# Substitutions in a minibinder against an archaeal Holliday junction resolvase

The target was an archaeal Holliday junction resolvase, an enzyme that cleaves four-way DNA junctions. The site considered here comprised a helical face bearing both charged and hydrophobic side chains, together with neighbouring loops and strands.

Target sequence: MGVDYERELKKLLEGDMAQLARMKKTCDAHECAGFEVMESFPFMVIRGAGSFGTDLVALRGELSFPIEVKSSIHPKIYLSQPRLKEQLEMFLEDCIRANTFPIYAFRLKGRKGDPWRVFTIELEGLRYFSRILNRKIPSLRETPGGNYVMEWSQGMPLSDLLREIGRICSSVG

Starting minibinder, 76 residues: ESMELVIYRAQIRKLKRQLKVLAKTNPDARKLDRKVKKYQKKVKKMKNSKKNKKKGKKYVKELMREYERIEEKIAQ

Folding the sequences together gives this model.
Amino acid sequence: MGVDYERELKKLLEGDMAQLARMKKTCDAHECAGFEVMESFPFMVIRGAGSFGTDLVALRGELSFPIEVKSSIHPKIYLSQPRLKEQLEMFLEDCIRANTFPIYAFRLKGRKGDPWRVFTIELEGLRYFSRILNRKIPSLRETPGGNYVMEWSQGMPLSDLLREIGRICSSVG
Amino acid sequence: ESMELVIYRAQIRKLKRQLKVLAKTNPDARKLDRKVKKYQKKVKKMKNSKKNKKKGKKYVKELMREYERIEEKIAQ
């Protein structure tokens, strides 16, 4: 019986109080402050229908983004598959057309504290809040063969991303 | 082909679409549209190398900056 980490992330972003309480149990004060932002500034989150690059879509006013969810017991994941470049090109074109950017969310299994790290792909021409986040979130690292790799320790903690979102949402007063 | 070059081509295509309507009535947008088409051809021919990745990024940044200037003028 596996754990549904997509559901975990969905509920966190929706500001679900029970899910936030469970996540905060092993978190330090800094991490807790980040997750608590979702109590004030939650997203509307929709599950994708198996579309490439989109397990979840997080929606708010001028700030929305698709999310791809990965989980592993190992702190490193290679993103390599047949036709990755073709699929990614089509997906990124959709993101660019919609003035948004992708989030890659890596859940490390068995980790105390904030187990989530986020990554993105660097895009030019984003505006306002999307530009701010796209610049702050570390980009996936491209291998020499043209694939991507995620190392958990190199990602931005989810709690830090949520704190930044809180700053953004508070400034739109 | 590197993913960076794929991204740059996609971003240039976005600008081309955004300029399609504006270029009908705005001379600055018409000039930018011609430059976008020129740079699109250049980036499409690029082979995967560190030099071409830098050049492609520079082209995209230049085009985006020029587009932003046009938007600022319209907003005034």

All structures and effects on binding were predicted computationally, and none was measured experimentally. Each design was compared with the baseline, meaning the best design up to that point.

## Glu4Asp and Ile7Arg

Glu4Asp shortened an acidic side chain in the binder's first helix, and Ile7Arg replaced a hydrophobic one with a positive charge. The starting design could not be placed reliably on the target, so neither original residue had assignable contacts. The variant was expected to be a weaker binder and was discarded. It too lacked a dependable pose, leaving the decline unexplained.

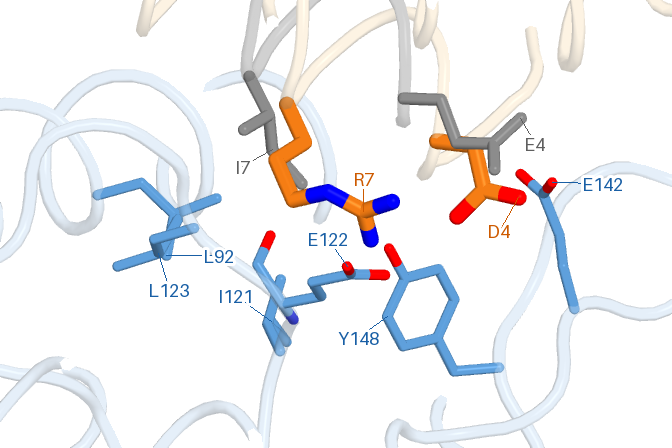
Ile7Arg and Glu4Asp are shown with target Leu92, Ile121, Glu142 and Tyr148, with old side chains in gray, new ones in orange and target residues in blue. In every panel, a dashed line is a polar contact in that particular model; the description keeps to bonds found in a majority of the models.

## Glu1Ala and Val60Ala

Glu1Ala, at the binder's N-terminus, and Val60Ala, in its third helix, trimmed residues with no established partners. Weaker binding was predicted, and the starting design remained the baseline. The placement was still too uncertain to suggest a cause.

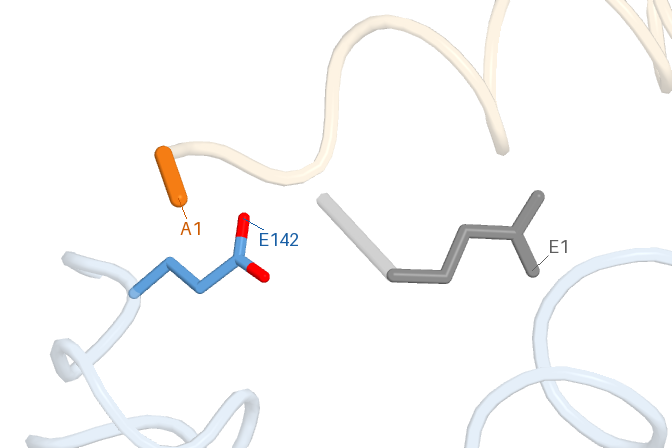
Glu1Ala is shown with target Glu142, with the old binder overlaid on the new pose.

## Lys14Gln and Glu68Asp

Lys14Gln removed a charge from the binder's first helix, and Glu68Asp shortened an acid in the third; neither position had known contacts. This design was expected to bind about as well as the baseline. No trustworthy binding mode emerged, and it was not retained.

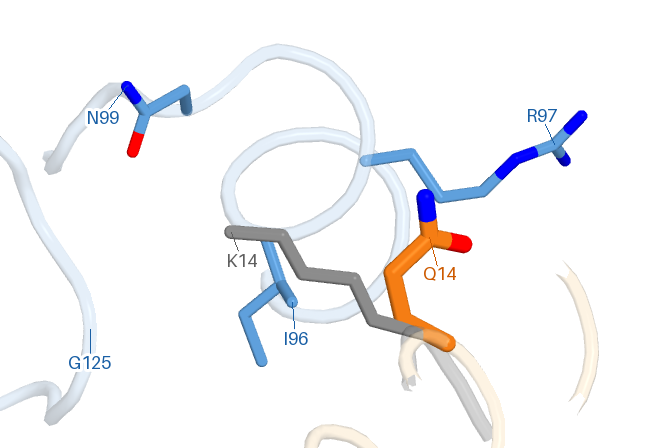
Lys14Gln is shown with target Ile96, Arg97, Asn99 and Gly125.

## Ala10Leu and Lys14Asn

Ala10Leu and Lys14Asn altered successive turns of the binder's first helix, where contacts were still undefined. The result was expected to be a far stronger binder and became the baseline. Leu10 lay against Glu89, Leu92, Glu93 and Ile96 of the target helix, while Asn14 met Ile96 and Arg97. Leucine plausibly supplied a hydrophobic anchor, and removing lysine may have eased repulsion from target Arg97, although the contributions were not separated.

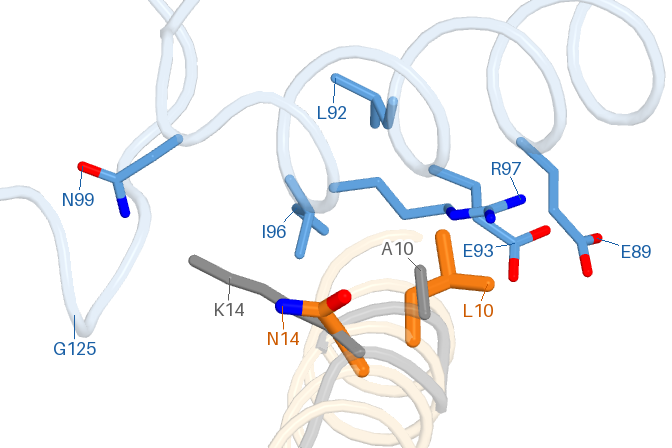
Ala10Leu and Lys14Asn are shown with target Glu89, Leu92, Glu93, Ile96 and Arg97.

## Glu1Gln and Leu10Ala

Glu1Gln changed a residue whose backbone hydrogen-bonded to target Lys85, and Leu10Ala cut back the leucine resting on the target helix. Binding was expected to weaken, so the baseline stood. Gln1 only grazed target Lys85 and Gly146, and Ala10 scarcely reached Glu93 and Ile96. Binder Arg17 lost its salt bridge to target Glu93, although Asn14 gained a hydrogen bond to the Ile96 backbone. Reduced hydrophobic packing probably contributed.

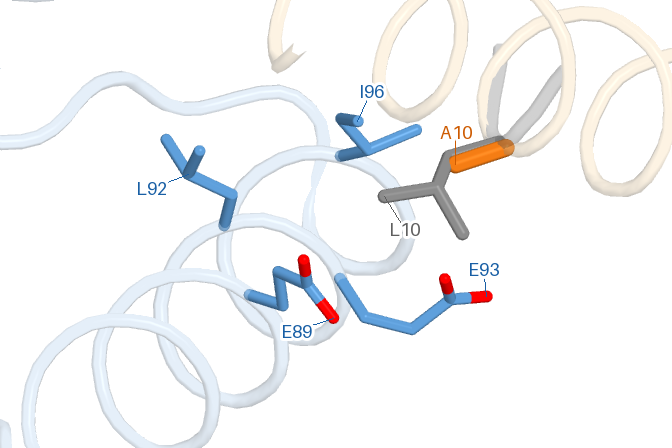
Leu10Ala is shown with target Glu89, Leu92, Glu93 and Ile96.

## Leu10Trp and Lys57Asn

Leu10Trp enlarged the same leucine, while Lys57Asn replaced a third-helix lysine paired with target Glu122. This design, expected to be a weaker binder, was set aside. Trp10 kept leucine's partners and Asn14 gained a hydrogen bond, but binder Met3, Val6 and Gln11 lost their packing against target Leu88, Glu89 and Glu124, respectively. Asn57 merely brushed target Glu124. The bulky indole may have displaced the helix, though the lost salt bridge could equally have mattered.

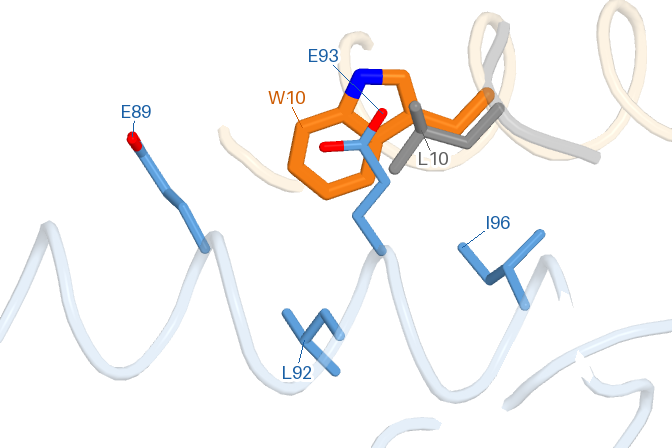
Leu10Trp is shown with target Glu89, Leu92, Glu93 and Ile96.

## Glu1Ala and Glu68Asp

Glu1Ala and Glu68Asp changed binder residues that made, respectively, a backbone hydrogen bond to target Lys85 and a salt bridge to Arg131. The prediction was for a weaker binder, and neither was kept. Ala1 preserved the backbone bond, while the shorter Asp68 paired with target Arg127 instead. These contacts did not clearly explain the loss.

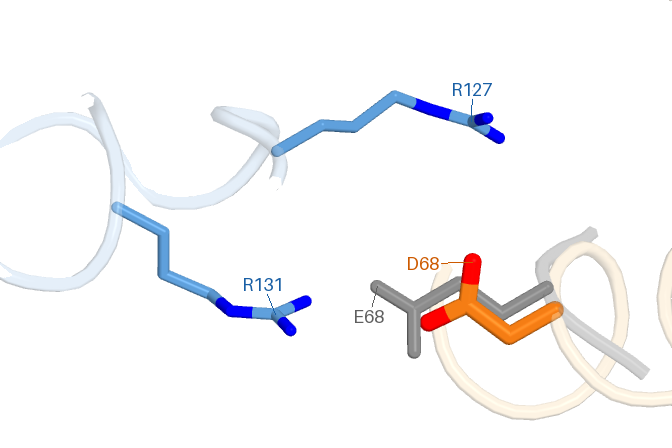
Glu68Asp is shown with target Arg127 and Arg131.

## Glu4Ala and Met64Tyr

Glu4Ala removed an acid in marginal contact with target Glu142, and Met64Tyr replaced a third-helix methionine lying against Gly125. Together they were expected to give a stronger binder, and both were carried forward. Tyr64 covered target Glu124 and Gly125, and the Ala4 backbone hydrogen-bonded to Glu142. Binder Met3 gained a main-chain bond with target Gly146, and Ile7 settled against Ile121 and Tyr148, although Leu10 and Asn14 lost some packing. Relief of charge repulsion and a broader aromatic surface may both have helped.

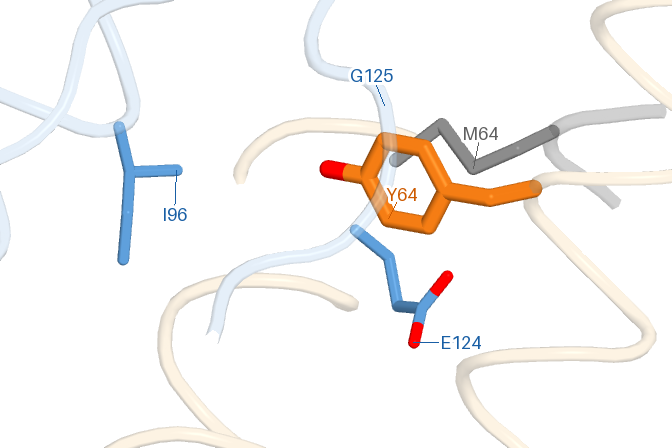
Met64Tyr is shown with target Ile96, Glu124 and Gly125.

## Met3Phe and Glu68Tyr

Met3Phe replaced a first-helix methionine nestled among target Lys85, Leu88 and Tyr148, its backbone bonded to Glu142 and Gly146. Glu68Tyr replaced the partner of target Arg131. The pair was expected to weaken binding and was dropped. Phe3 contacted target Leu88, Leu92 and Tyr148, but the hydrogen bonds from binder positions 2 to 4 disappeared. Tyr68 lay against target Gly125 and Arg127, bonding to the Gly125 backbone. The rigid phenyl ring may have unseated the binder's N-terminal segment.

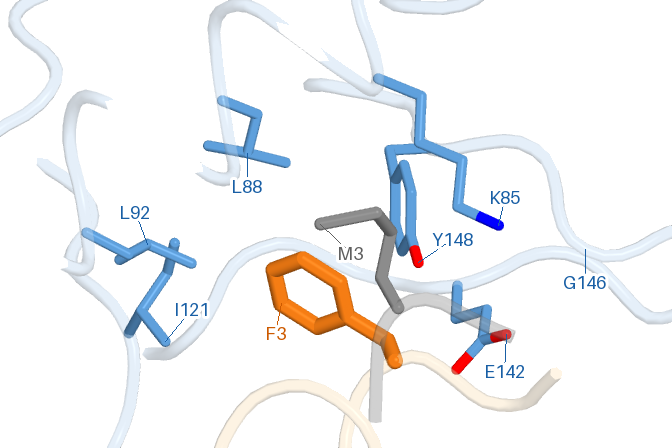
Met3Phe is shown with target Lys85, Leu88, Leu92, Glu142, Gly146 and Tyr148.

## Ser2Asp and Arg17Gln

Ser2Asp altered a binder loop residue hydrogen-bonded to target Glu142, and Arg17Gln a first-helix residue touching the similarly charged Arg97. A weaker binder was expected, leaving the baseline unchanged. Asp2 brought negative charge close to Glu142, and Gln17 made no persistent contact. Exchanging a hydrogen bond for repulsion was a likely cost, apparently not offset by new contacts that included a salt bridge between binder Glu68 and target Arg127.

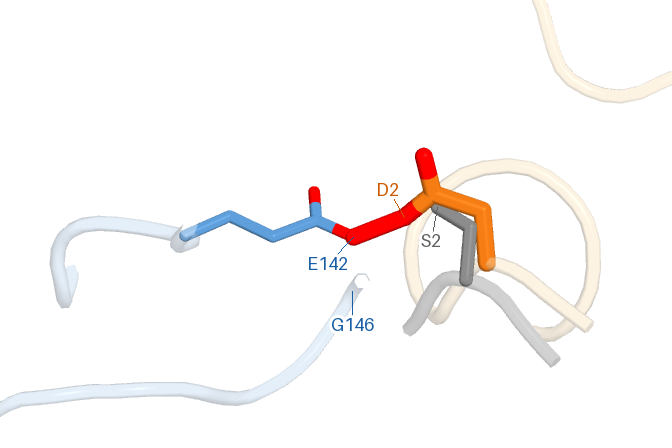
Ser2Asp is shown with target Glu142 and Gly146.

## Gln11Trp and Lys57His

Gln11Trp replaced a first-helix glutamine that touched target Ile96, Leu123 and Glu124 and hydrogen-bonded to the Glu124 backbone. Lys57His replaced the partner of target Glu122. This variant was expected to be a far weaker binder and was rejected. Trp11 contacted target Ile96, Glu124 and Gly125 without that hydrogen bond, and His57 traded the salt bridge for a hydrogen bond to Glu124. Binder positions 1, 3 and 4 also lost backbone bonds, suggesting a disturbance that spread along the interface.

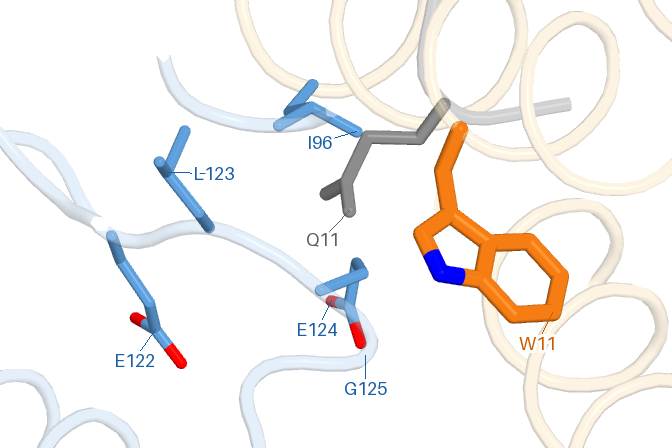
Gln11Trp is shown with target Ile96, Leu123, Glu124 and Gly125.

## Arg13Met and Lys57Arg

Arg13Met, in the first helix, and Lys57Arg changed binder residues salt-bridged to target Glu93 and Glu122, respectively. Predicted binding was essentially unchanged, and the baseline was retained. Met13 hardly reached Glu93, but Arg57 maintained its bridge, and binder Lys61 paired with target Glu122 and Glu124 while nearing the positive Arg135. Gains and losses may have cancelled.

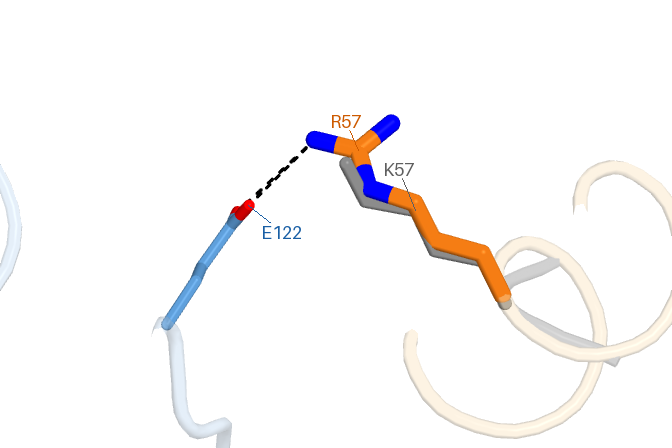
Lys57Arg is shown with target Glu122.

## Leu10Ala and Val60Arg

Leu10Ala shortened the leucine now packed against target Glu93 and Ile96, and Val60Arg replaced a valine resting on Glu124. The expectation was a far weaker binder, and both were discarded. Each new residue made only glancing contacts. Despite added packing by binder Met3 and Val6, the Ser2 bond to target Glu142 and the Met3 bond to Gly146 were lost. Alanine again appeared too small for position 10, although Arg60 may have shared responsibility.

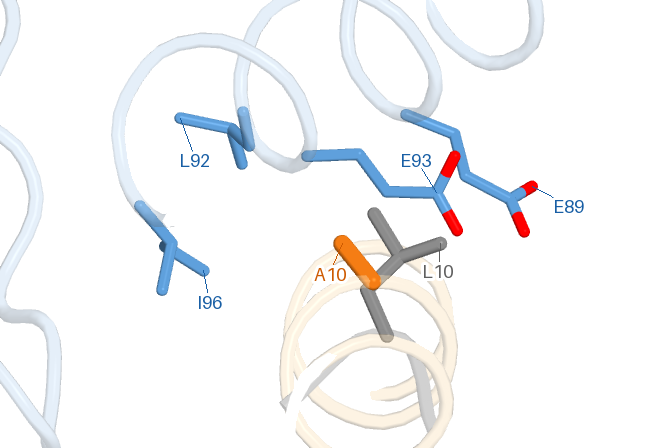
Leu10Ala is shown with target Glu89, Leu92, Glu93 and Ile96.

## Ala4Met and Ile7Thr

Ala4Met extended a residue whose backbone bonded to target Glu142, while Ile7Thr put a smaller, polar residue where isoleucine had contacted Leu92, Ile121 and Tyr148. The design was expected to be a stronger binder and became the baseline. Met4 kept the backbone bond and added packing against Glu142, whereas Thr7 only skimmed the hydrophobic patch. Methionine's added surface may have helped, but with contacts also lost at binder Glu1 and Gln11, the explanation was incomplete.

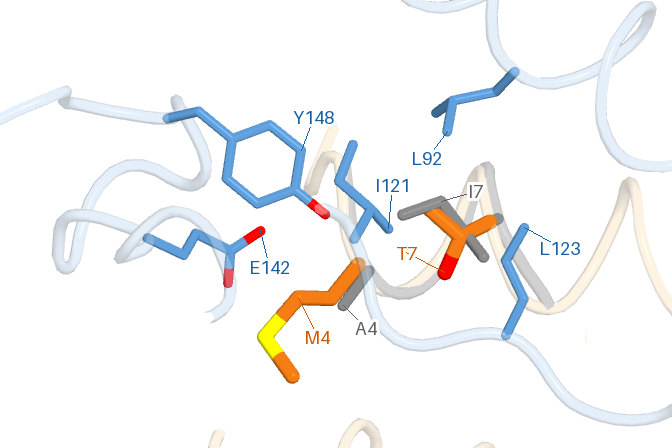
Ile7Thr and Ala4Met are shown with target Leu92, Ile121, Glu142 and Tyr148.

## Met4Ala and Leu15Val

Met4Ala removed the side chain lying against target Glu142, and Leu15Val changed a first-helix residue with no lasting target contact. Expected to be a weaker binder, this design was not adopted. Neither new residue engaged the target consistently, and binder Asn48 lost its bond to the target Pro144 backbone. The result supported a role for Met4, although valine's lower helix propensity could also have contributed.

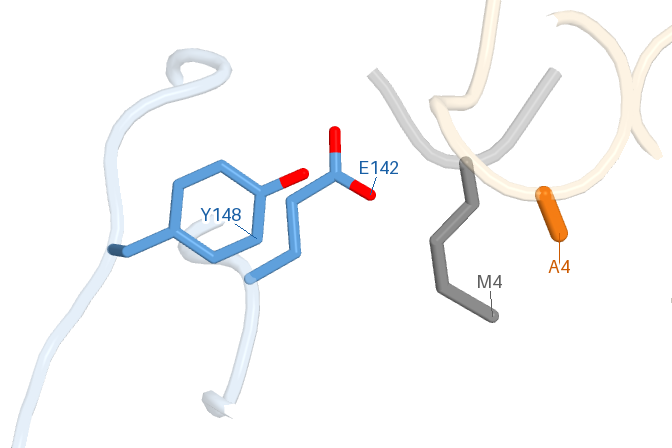
Met4Ala is shown with target Glu142 and Tyr148.

## The resulting design and the preferences of the site

The best design overall carried Glu4Met, Ile7Thr, Ala10Leu, Lys14Asn and Met64Tyr. It had a confidently modelled interface and was expected to be a far stronger binder than the starting design.

Final sequence: ESMMLVTYRLQIRNLKRQLKVLAKTNPDARKLDRKVKKYQKKVKKMKNSKKNKKKGKKYVKELYREYERIEEKIAQ

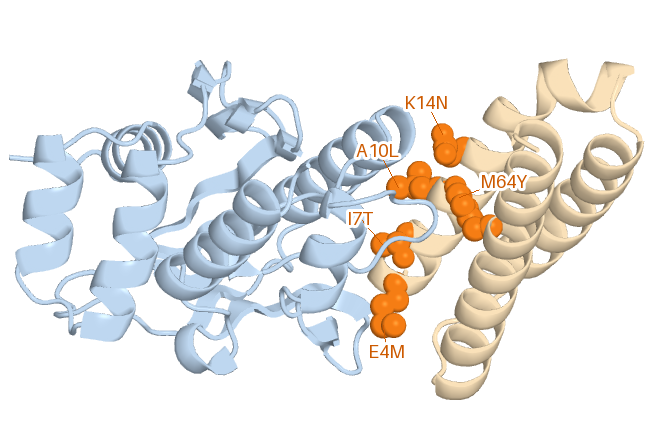
The final complex is shown with the target in pale blue, the binder in pale orange and side chains differing from the start as orange spheres.

Because substitutions came in pairs, preferences at single positions remained inferences. In the binder's first helix, the predictions favored a medium-sized hydrophobic residue, Leu10, against target Glu93 and Ile96, accompanied by the neutral amides Gln11 and Asn14. Near the N-terminus, they favored a hydrogen-bonding Ser2 and flexible methionines at positions 3 and 4, with backbone bonds to target Glu142 and Gly146. Position 7 did not appear to need a large hydrophobic side chain when Met4 was present.

In the third helix, the predictions favored an aromatic Tyr64 over target Glu124 and Gly125, a compact Val60, and lysine or arginine at position 57 opposite Glu122. Binder Arg9, Arg13, Lys53 and Glu71 added salt bridges to target Glu89, Glu93, Glu142 and Arg127, respectively. The predictions disfavored designs with alanine at position 10, bulky aromatics at positions 3, 10 or 11, an acid beside target Glu142, or no positive charge at position 57.